# Fitting a nanobody to a DUF1508 domain

A protein surface that mixes aromatic rings, hydroxyl groups and charges poses a chemical problem: a binder must cover the nonpolar patches while replacing the water it strips from polar groups. The strands and loops of this site, on a DUF1508 domain-containing protein from unclassified Candidatus Gracilibacteria, are such a surface. All structures and effects here come from comparing computed models, not from measurement.

Target sequence: MYKFRVSLSESKYYYFVLFSETGKVVLNSALYRTLQAVRKAMVSVKYNSSDDLKFEKIESNEKYFFTLKAGNDQIIGTSENYDSLKEVEEAIEGFKTNVGNSEVEENFSDKGWFCK

Starting nanobody: EVQLLESGGGLVQPGGSLRLSCAASGRTLKFYTMAWFRQAPGKERELVSEIDKFGVLYYADSVKGRFTISRDNSKNTLYLQMNSLKPEDTAVYYCNAVVRESSSVKDYWGQGTLVTVSS

Modelled complex:
Amino acid sequence: MYKFRVSLSESKYYYFVLFSETGKVVLNSALYRTLQAVRKAMVSVKYNSSDDLKFEKIESNEKYFFTLKAGNDQIIGTSENYDSLKEVEEAIEGFKTNVGNSEVEENFSDKGWFCK
Amino acid sequence: EVQLLESGGGLVQPGGSLRLSCAASGRTLKFYTMAWFRQAPGKERELVSEIDKFGVLYYADSVKGRFTISRDNSKNTLYLQMNSLKPEDTAVYYCNAVVRESSSVKDYWGQGTLVTVSS
């Protein structure tokens, strides 16, 4: 089962990491100012993962990765780096197959500084 | 590794202006989300303004129309232009830089610069 982990940075940015069943990082989210925004982003990941056009495969500096976009073309998250385009394509397929059956863990404390 | 150094704070009369600077060393600021926070005595640190790596701007309601955040990538420096200053703007102002990493986020902070708005 894939798992989302929601965290809060010291400067009060919410973000998530999506993990595979084996604990590998699948997707690193953008930064969000509110808990509501990051929760909406996780819903958006599930919604947009069924649309091949929302994935962009990228080669940069001999690294291969993908991004996932929302309907407004904003990037929801970015994958880890892989050694080949084939590995990126396999990662996307695994993502699409598994993200619908994922859990959410919120792993943060209110003891740091607050932003809004 | 990133080091942030604020400057430009001081004592100013109500209605006055100040420009804060945050010089960065170690890495270019172009790819970071940068922000100004402030902390008044006895209060929690609060977000004042932010510029993300794409140049999208945010301002807290209390400073909209009076403060302007900007970034000069050639000088690796973040700025906060503060106009029409009020006594409630009195605080230590902190520069913050944030980078998204695999599975984590790294926060970098400056030492702070004091702004006092008083007659």
């Amino acid at each position: 089962m894939y798992k989302f982990r929601v965290s809060l940075s010291e400067s009060k940015y919410y973000y998530f990491v999506l993990f595979s069943e084996t604990g590998k990082v699948v997707l690193n989210s953008a930064l969000y100012r509110t808990l509501q925004a990051v929760r909406k982003a996780m819903v958006s990941v599930k919604y947009n993962s069924s649309d091949d056009l929302k994935f962009e495969k990228i080669e940069s500096n001999e690294k291969y990765f993908f991004t996932l976009k929302a309907g407004n073309d904003q990037i929801i998250g970015t994958s880890e780096n892989y050694d080949s385009l084939k590995e990126v394509e396999e990662a996307i397929e695994g993502f699409k197959t598994n993200v619908g059956n994922s859990e959410v863990e919120e792993n943060f404390s209110d003891k740091g500084w607050f932003c809004k | 590794e990133v080091q942030l150094l604020e400057s430009g704070g001081g004592l100013v009369q109500p209605g006055g202006s100040l420009r804060l600077s945050c010089a960065a060393s170690g890495r270019t600021l172009k790819f970071y989300t940068m922000a100004w926070f402030r902390q008044a005595p006895g209060k929690e640190r609060e977000l004042v303004s932010e510029i993300d790596k794409f140049g999208v701007l945010y301002y807290a309601d209390s400073v909209k129309g009076r403060f302007t955040i900007s970034r000069d990538n050639s000088k690796n420096t973040l700025y906060l232009q503060m106009n029409s200053l009020k006594p409630e703007d009195t605080a230590v102002y902190y520069c913050n830089a944030v980078v998204r990493e695999s599975s984590s986020v790294k926060d970098y902070w400056g030492q702070g610069t004091l702004v006092t708005v008083s007659s």

Numbering is sequential along each chain, without an antibody scheme. Each step replaces nanobody residues in the parent, the best design so far, which stays the same unless a variant improves on it.

## CDR1 and CDR3 around target Y13

Step 1 is A35→M, at a CDR1 alanine with no lasting target contact. Our model suggests that it hinders recognition. The methionine reaches target Y13, but binder T33 and E50 stop packing against that ring, so it seems to displace existing partners.

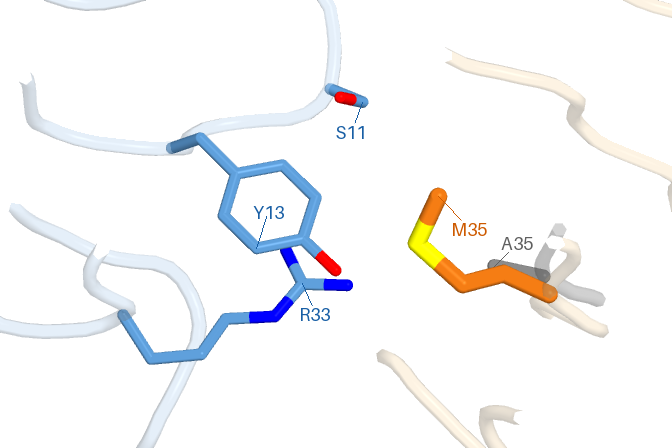
A35→M near target S11, Y13 and R33, with the old side chain gray, the new one orange and target residues blue. Dashes in these pictures mark polar contacts in a single prediction; a bond that most other predictions lack is treated as absent in the text.

Step 2, V98→R, replaces a CDR3 valine resting against target Y13 and L31. The predicted effect on binding is strongly negative. No reliable complex emerges, plausibly because a long, charged side chain fits poorly against this nonpolar pair.

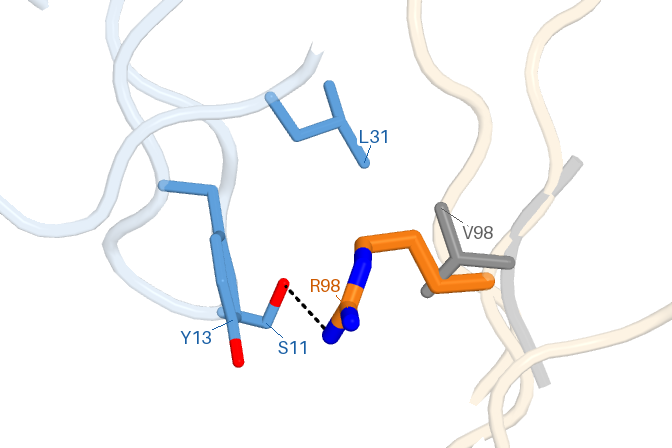
V98→R beside target S11, Y13 and L31.

## CDR3 along target Y15

Step 3 combines F54→G/Y58→E/R100→M/S104→G. In CDR2, F54 and Y58 have no steady contacts. In CDR3, S104 grazes target Y15, while R100 packs against Y15 and N28 and hydrogen-bonds to the F16 and S29 backbone. Engineered into the parent, the set is predicted to loosen binding. M100 keeps the packing without the hydrogen bonds, E58 meets target R33 and F114, and binder S102 loses its bond to target E80. No single replacement can be blamed.

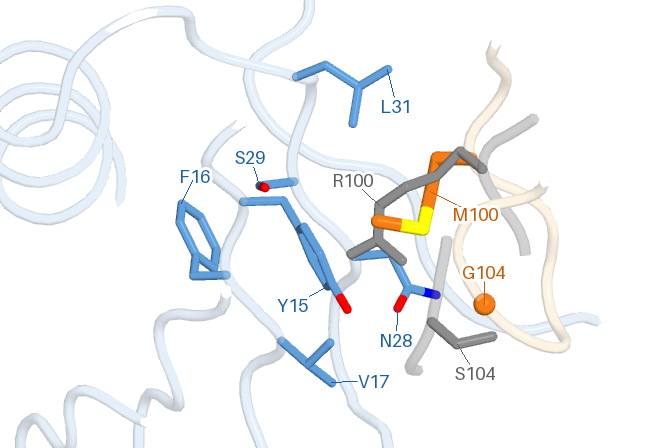
R100→M and S104→G near target Y15, F16, N28 and S29.

Step 4, V105→A, shortens a CDR3 side chain touching target S9 and Y15. It probably improves binding in the model, and the variant becomes the parent. A105 still packs against Y15 and now hydrogen-bonds to it through its own backbone. Binder R100 gains a bond to target N28, and D107 one to S9, suggesting that the smaller residue lets the loop settle closer.

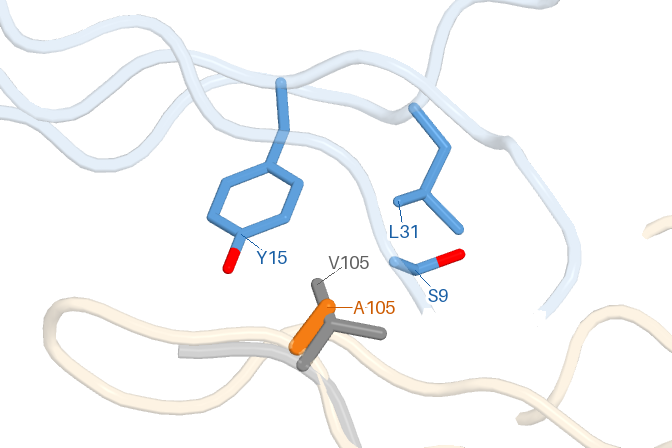
V105→A beside target S9, Y15 and L31.

Step 5 is Y58→L/R100→K/A105→L/D107→N. In this parent, Y58 touches target R33, R100 spans target Y15, N28, S29 and L31, A105 lies on Y15, and CDR3's D107 hydrogen-bonds along target S9–S11. Following these replacements, the nanobody is expected to bind much more weakly. It has no dependable pose, so the contacts cannot identify the cause.

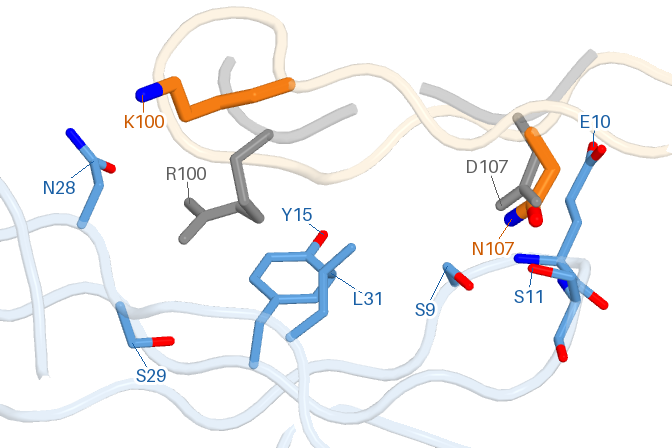
R100→K and D107→N, laid onto the parent's pose, near target S9–S11, Y15 and N28.

## The target's S9–S11 segment and the CDR3 tip

Step 6 makes D107→Y alone, removing an aspartate that bonds to target S9, S11 and the E10–S11 backbone despite sitting near E10's like charge. As for binding, the prediction is a far looser complex. No convincing pose is found. A compact carboxylate can accept hydrogen bonds from several directions, an arrangement that a bulky phenol presumably cannot reproduce.

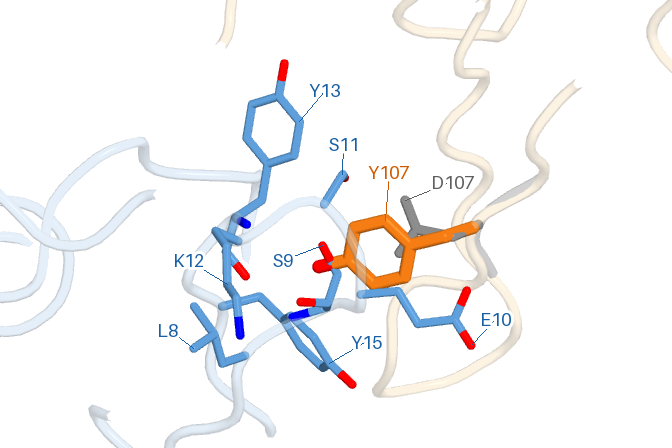
D107→Y, laid onto the parent's pose, beside target S9, E10 and S11.

Step 7, Y58→F/S102→Y/S104→N/D107→K, alters the partners of target R33, E80 and S9–S11, along with the serine grazing Y15. Our model suggests that it severely hinders recognition, leaving the pose unresolved. Lysine might seem a match for target E10, but it cannot accept the aspartate's hydrogen bonds; the other replacements may also contribute.

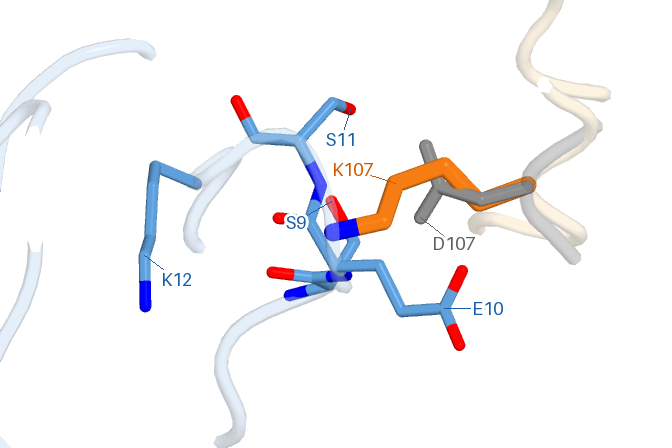
D107→K, laid onto the parent's pose, beside target S9–K12.

Step 8 is E50→R/N96→A/S102→A/S103→L. CDR2's E50 bonds to target Y13 and forms a salt bridge with R33. In CDR3, N96 brushes target S11 and Y13, S102 bonds to E80, and S103 contacts V17 and N28. The computed effect on binding is strongly negative, with no trustworthy pose. Placing arginine opposite target R33 and removing the hydroxyl facing E80 are both possible causes.

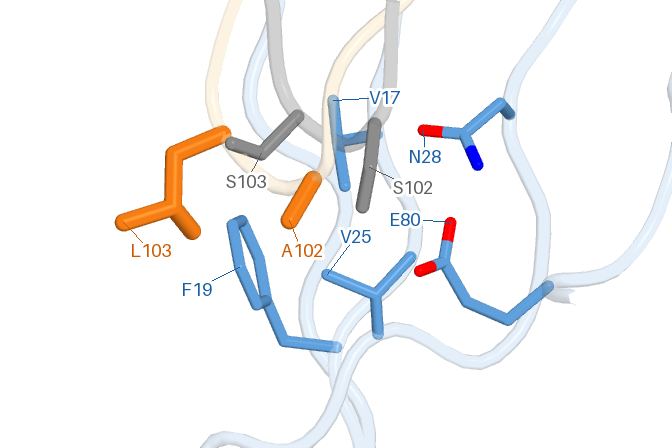
S103→L and S102→A near target V17, F19, N28 and E80.

## The strand face and its rim

Step 9, A105→L, enlarges the alanine lying on target Y15. Engineered into the parent, it is predicted to loosen binding greatly. Leucine keeps the backbone bond and also reaches target S9 and L31, but binder V98 loses L31 and R100 loses Y15. With alanine ahead of valine and far ahead of leucine, bulk here appears to crowd out neighbours.

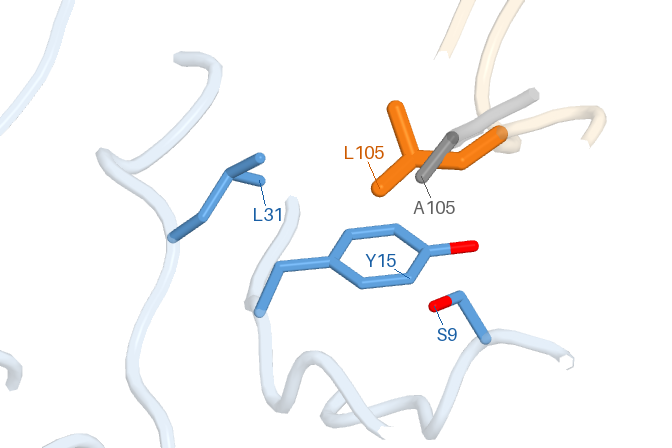
A105→L beside target S9, Y15 and L31.

Step 10, R100→I, replaces the arginine that packs against target Y15, N28 and L31 and bonds to N28 and the S29 backbone. It probably impairs binding in the model. Isoleucine retains the packing but neither bond, and binder S102 and S103 lose their bonds to target E80 and N28. Its short, branched shape may support the loop less well than a long, flexible chain.

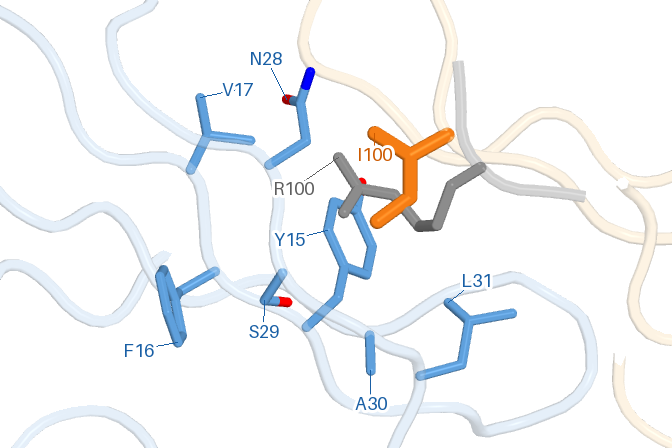
R100→I near target Y15, N28, S29 and L31.

Step 11, E50→R/Y58→K/V98→P/R100→S, changes both CDR2 partners of target R33 and the CDR3 residues covering Y13, Y15 and L31. Following it, predicted binding is much weaker, and no credible pose remains. Positive charges near R33, a proline constraining the loop and lost packing could each play a part.

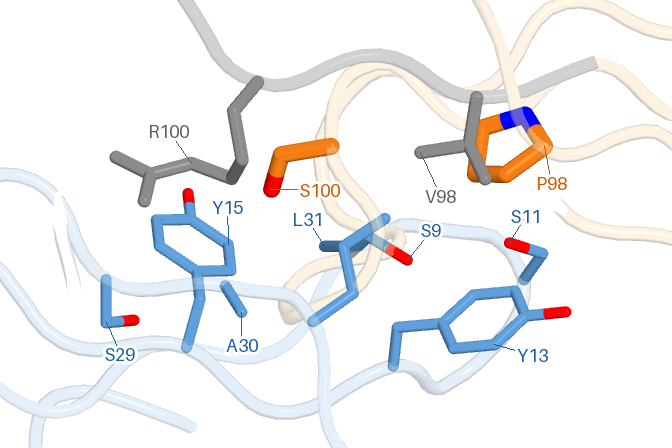
R100→S and V98→P, laid onto the parent's pose, near target Y13, Y15, S29 and L31.

Step 12, N96→Q, lengthens an amide that only skims target S11 and Y13. Here the model predicts looser binding. Glutamine gains a hydrogen bond to S11, but binder F37 loses its packing there, and the bonds from A105 to target Y15 and from D107 to S9 disappear. The new bond seems to cost more than it returns.

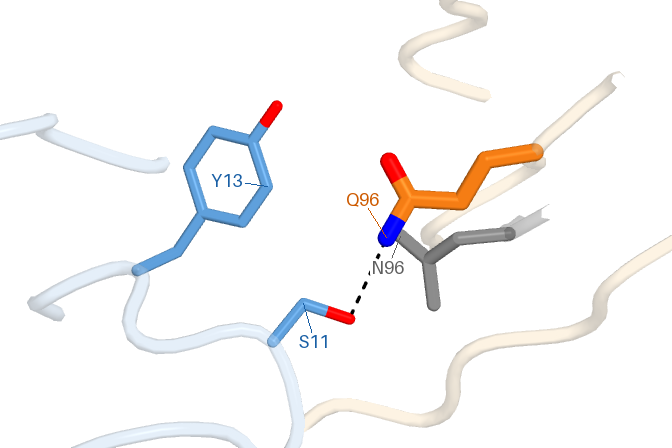
N96→Q beside target S11 and Y13.

Step 13, E50→I, removes the glutamate that pairs with target R33 and both packs against and bonds to Y13. Our model suggests that recognition is essentially unaffected, so the parent stays. Isoleucine packs against target Y13 and F114, while binder D52 takes up a salt bridge with R33 and framework L47 reaches target W113. These gains plausibly offset the lost polar contacts.

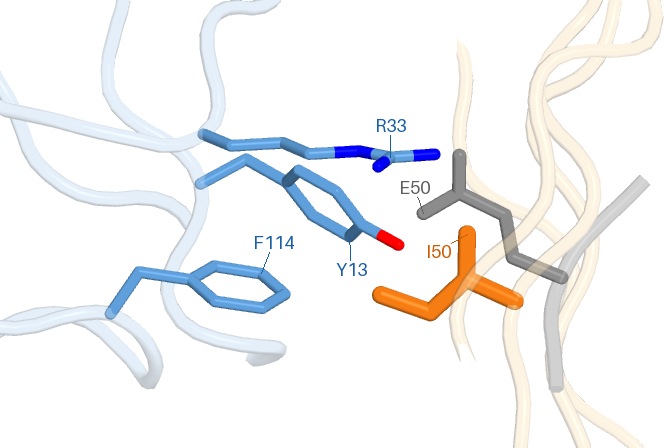
E50→I beside target Y13, R33 and F114.

## Target L31, R33 and their surroundings

Step 14 is T33→I/R100→S/S103→V/A105→Y. CDR1's T33 touches target Y13, while the CDR3 residues cover Y15, V17, N28, S29 and L31. The modelled effect on binding is strongly negative. I33 extends to L31, and Y105 reaches L31 and the S29 backbone, but S100 loses steady contact and V103 only skims the surface. Bulk at 105 apparently cannot make up for an emptied position 100, although neither change is isolated.

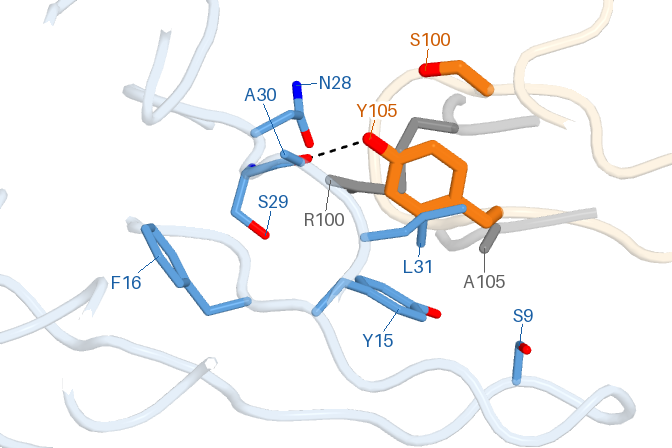
R100→S and A105→Y near target Y15, N28, S29 and L31.

Step 15 is T33→I/Y58→E/V99→T/R100→M. T33 rests on target Y13, Y58 on R33, and R100 across Y15, N28, S29 and L31; CDR3's V99 has no steady partner. Engineered into the parent, the set is predicted to tighten binding, and it is carried forward. I33 covers Y13 and L31, T99 grazes L31, and M100 keeps the arginine's packing without its hydrogen bonds. E58 lies against target R33 and F114, while framework E46 and L47 engage W113.

Broader nonpolar contact may explain the gain, but no replacement earns the credit alone. Y58→E and R100→M also appear in the unfavorable step 3, so their context evidently matters.

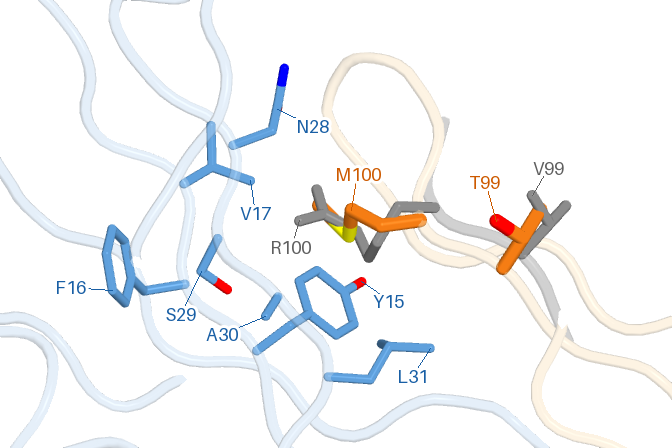
R100→M and V99→T near target Y15, N28, S29 and L31.

Step 16 is D52→F/M100→V/S102→I/S103→A. In this parent, CDR2's D52 pairs with target R33, M100 covers Y15, N28 and L31, and the serines bond to E80 and N28. The set probably impairs binding severely in the model. V100 preserves the packing and A103 finds target F19, but the replaced polar residues' bonds all vanish, and binder E46 and L47 leave W113. The added nonpolar groups seem a poor exchange.

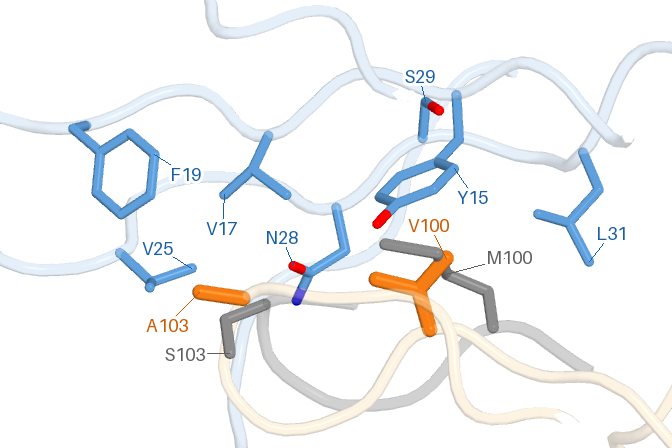
M100→V and S103→A near target Y15, F19, N28 and L31.

## The edges of the site

Step 17, I33→R/S102→L/S104→R/D107→Q, changes the partners of target Y13, L31, E80 and E10–S11, plus a serine brushing Y15 and V17. Following it, the nanobody is expected to bind far more weakly. No reliable pose is available to explain why, though the result agrees with the other replacements of D107.

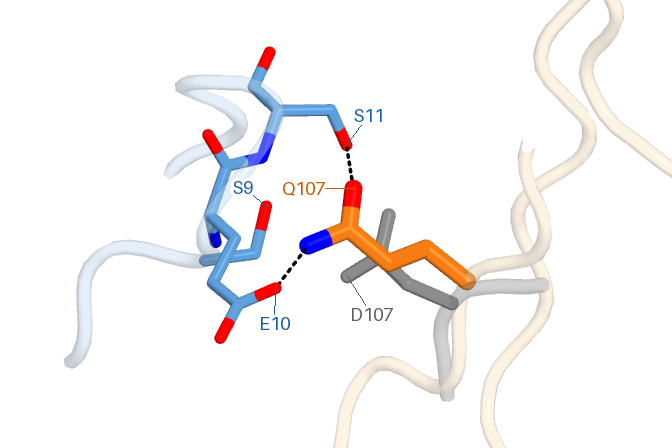
D107→Q beside target S9, E10 and S11.

Step 18 is N96→D/M100→P/S103→G/A105→Y. N96 skims target S11, M100 covers Y15, N28 and L31, S103 bonds to N28, and A105 touches Y15. For this variant, the forecast is much looser binding. D96 bonds to S11 and Y105 reaches target L31 and S29, but P100 loses steady contact and G103 hardly engages. The pose shifts, and framework contacts with target W113 and F114 are lost, suggesting that reshaping CDR3 disturbs distant packing.

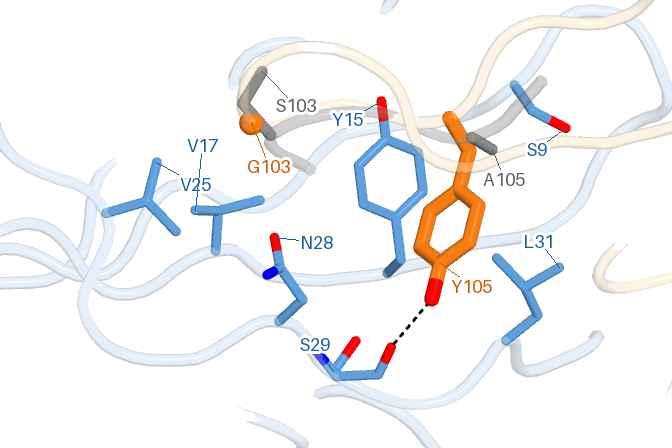
A105→Y and S103→G near target Y15, N28, S29 and L31.

Step 19 is E50→R/E58→D/S104→R/D107→S. Both glutamates touch target R33 and F114, S104 brushes Y15 and V17, and D107 bonds to E10–S11. Our model suggests that the set greatly hinders recognition. D58 forms a salt bridge with R33, but R50 brings a like charge beside it. R104 adds little and S107 retains only glancing contact. Repulsion and lost hydrogen bonds are likely contributors.

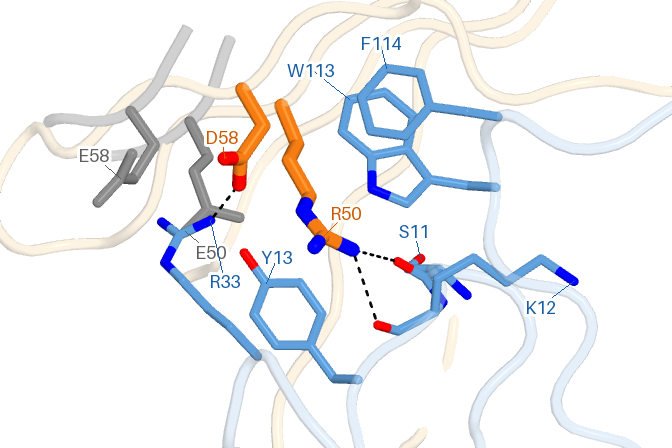
E50→R and E58→D near target S11, Y13, R33 and F114.

## What the target wants

The best design comes from step 15 and carries T33→I/Y58→E/V99→T/R100→M/V105→A. Its predicted binding is far better than that of the start, with moderate confidence in the modelled interface.

Final nanobody: EVQLLESGGGLVQPGGSLRLSCAASGRTLKFYIMAWFRQAPGKERELVSEIDKFGVLEYADSVKGRFTISRDNSKNTLYLQMNSLKPEDTAVYYCNAVTMESSSAKDYWGQGTLVTVSS

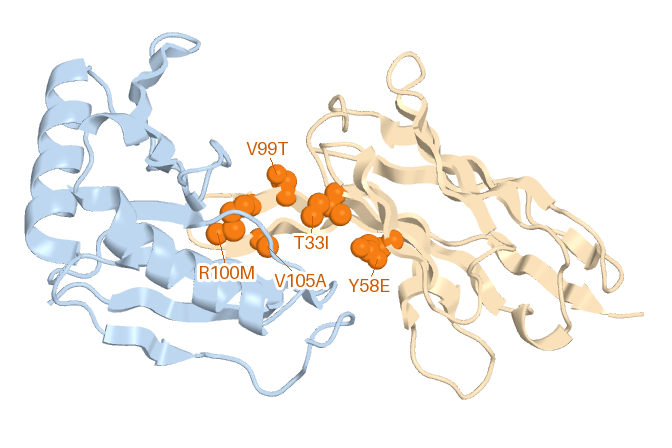
The final complex, with the target pale blue, the binder pale orange and side chains that differ from the start as orange spheres.

The predictions favor compact nonpolar residues over target Y13 and L31, supplied by binder V98 and I33. Along target Y15, they favor alanine at 105 and a long, flexible side chain at 100, either arginine or, in suitable company, methionine.

At the polar edges, they favor keeping D107 against target E10–S11, despite the nearby like charge. The best design also retains S102 facing target E80 and S103 facing N28, though neither is tested alone. Binder E50, D52 and E58 surround target R33, with isoleucine tolerated at 50, and framework F37, E46 and L47 cover the target's W113–F114 patch.

The models discourage arginine at 98, bulk at 105, longer side chains at 35 and 96, and replacement of D107. Positive charge facing target R33 also fares badly, though only combinations test it. Throughout, a new contact is worth little if it displaces those its neighbours already make.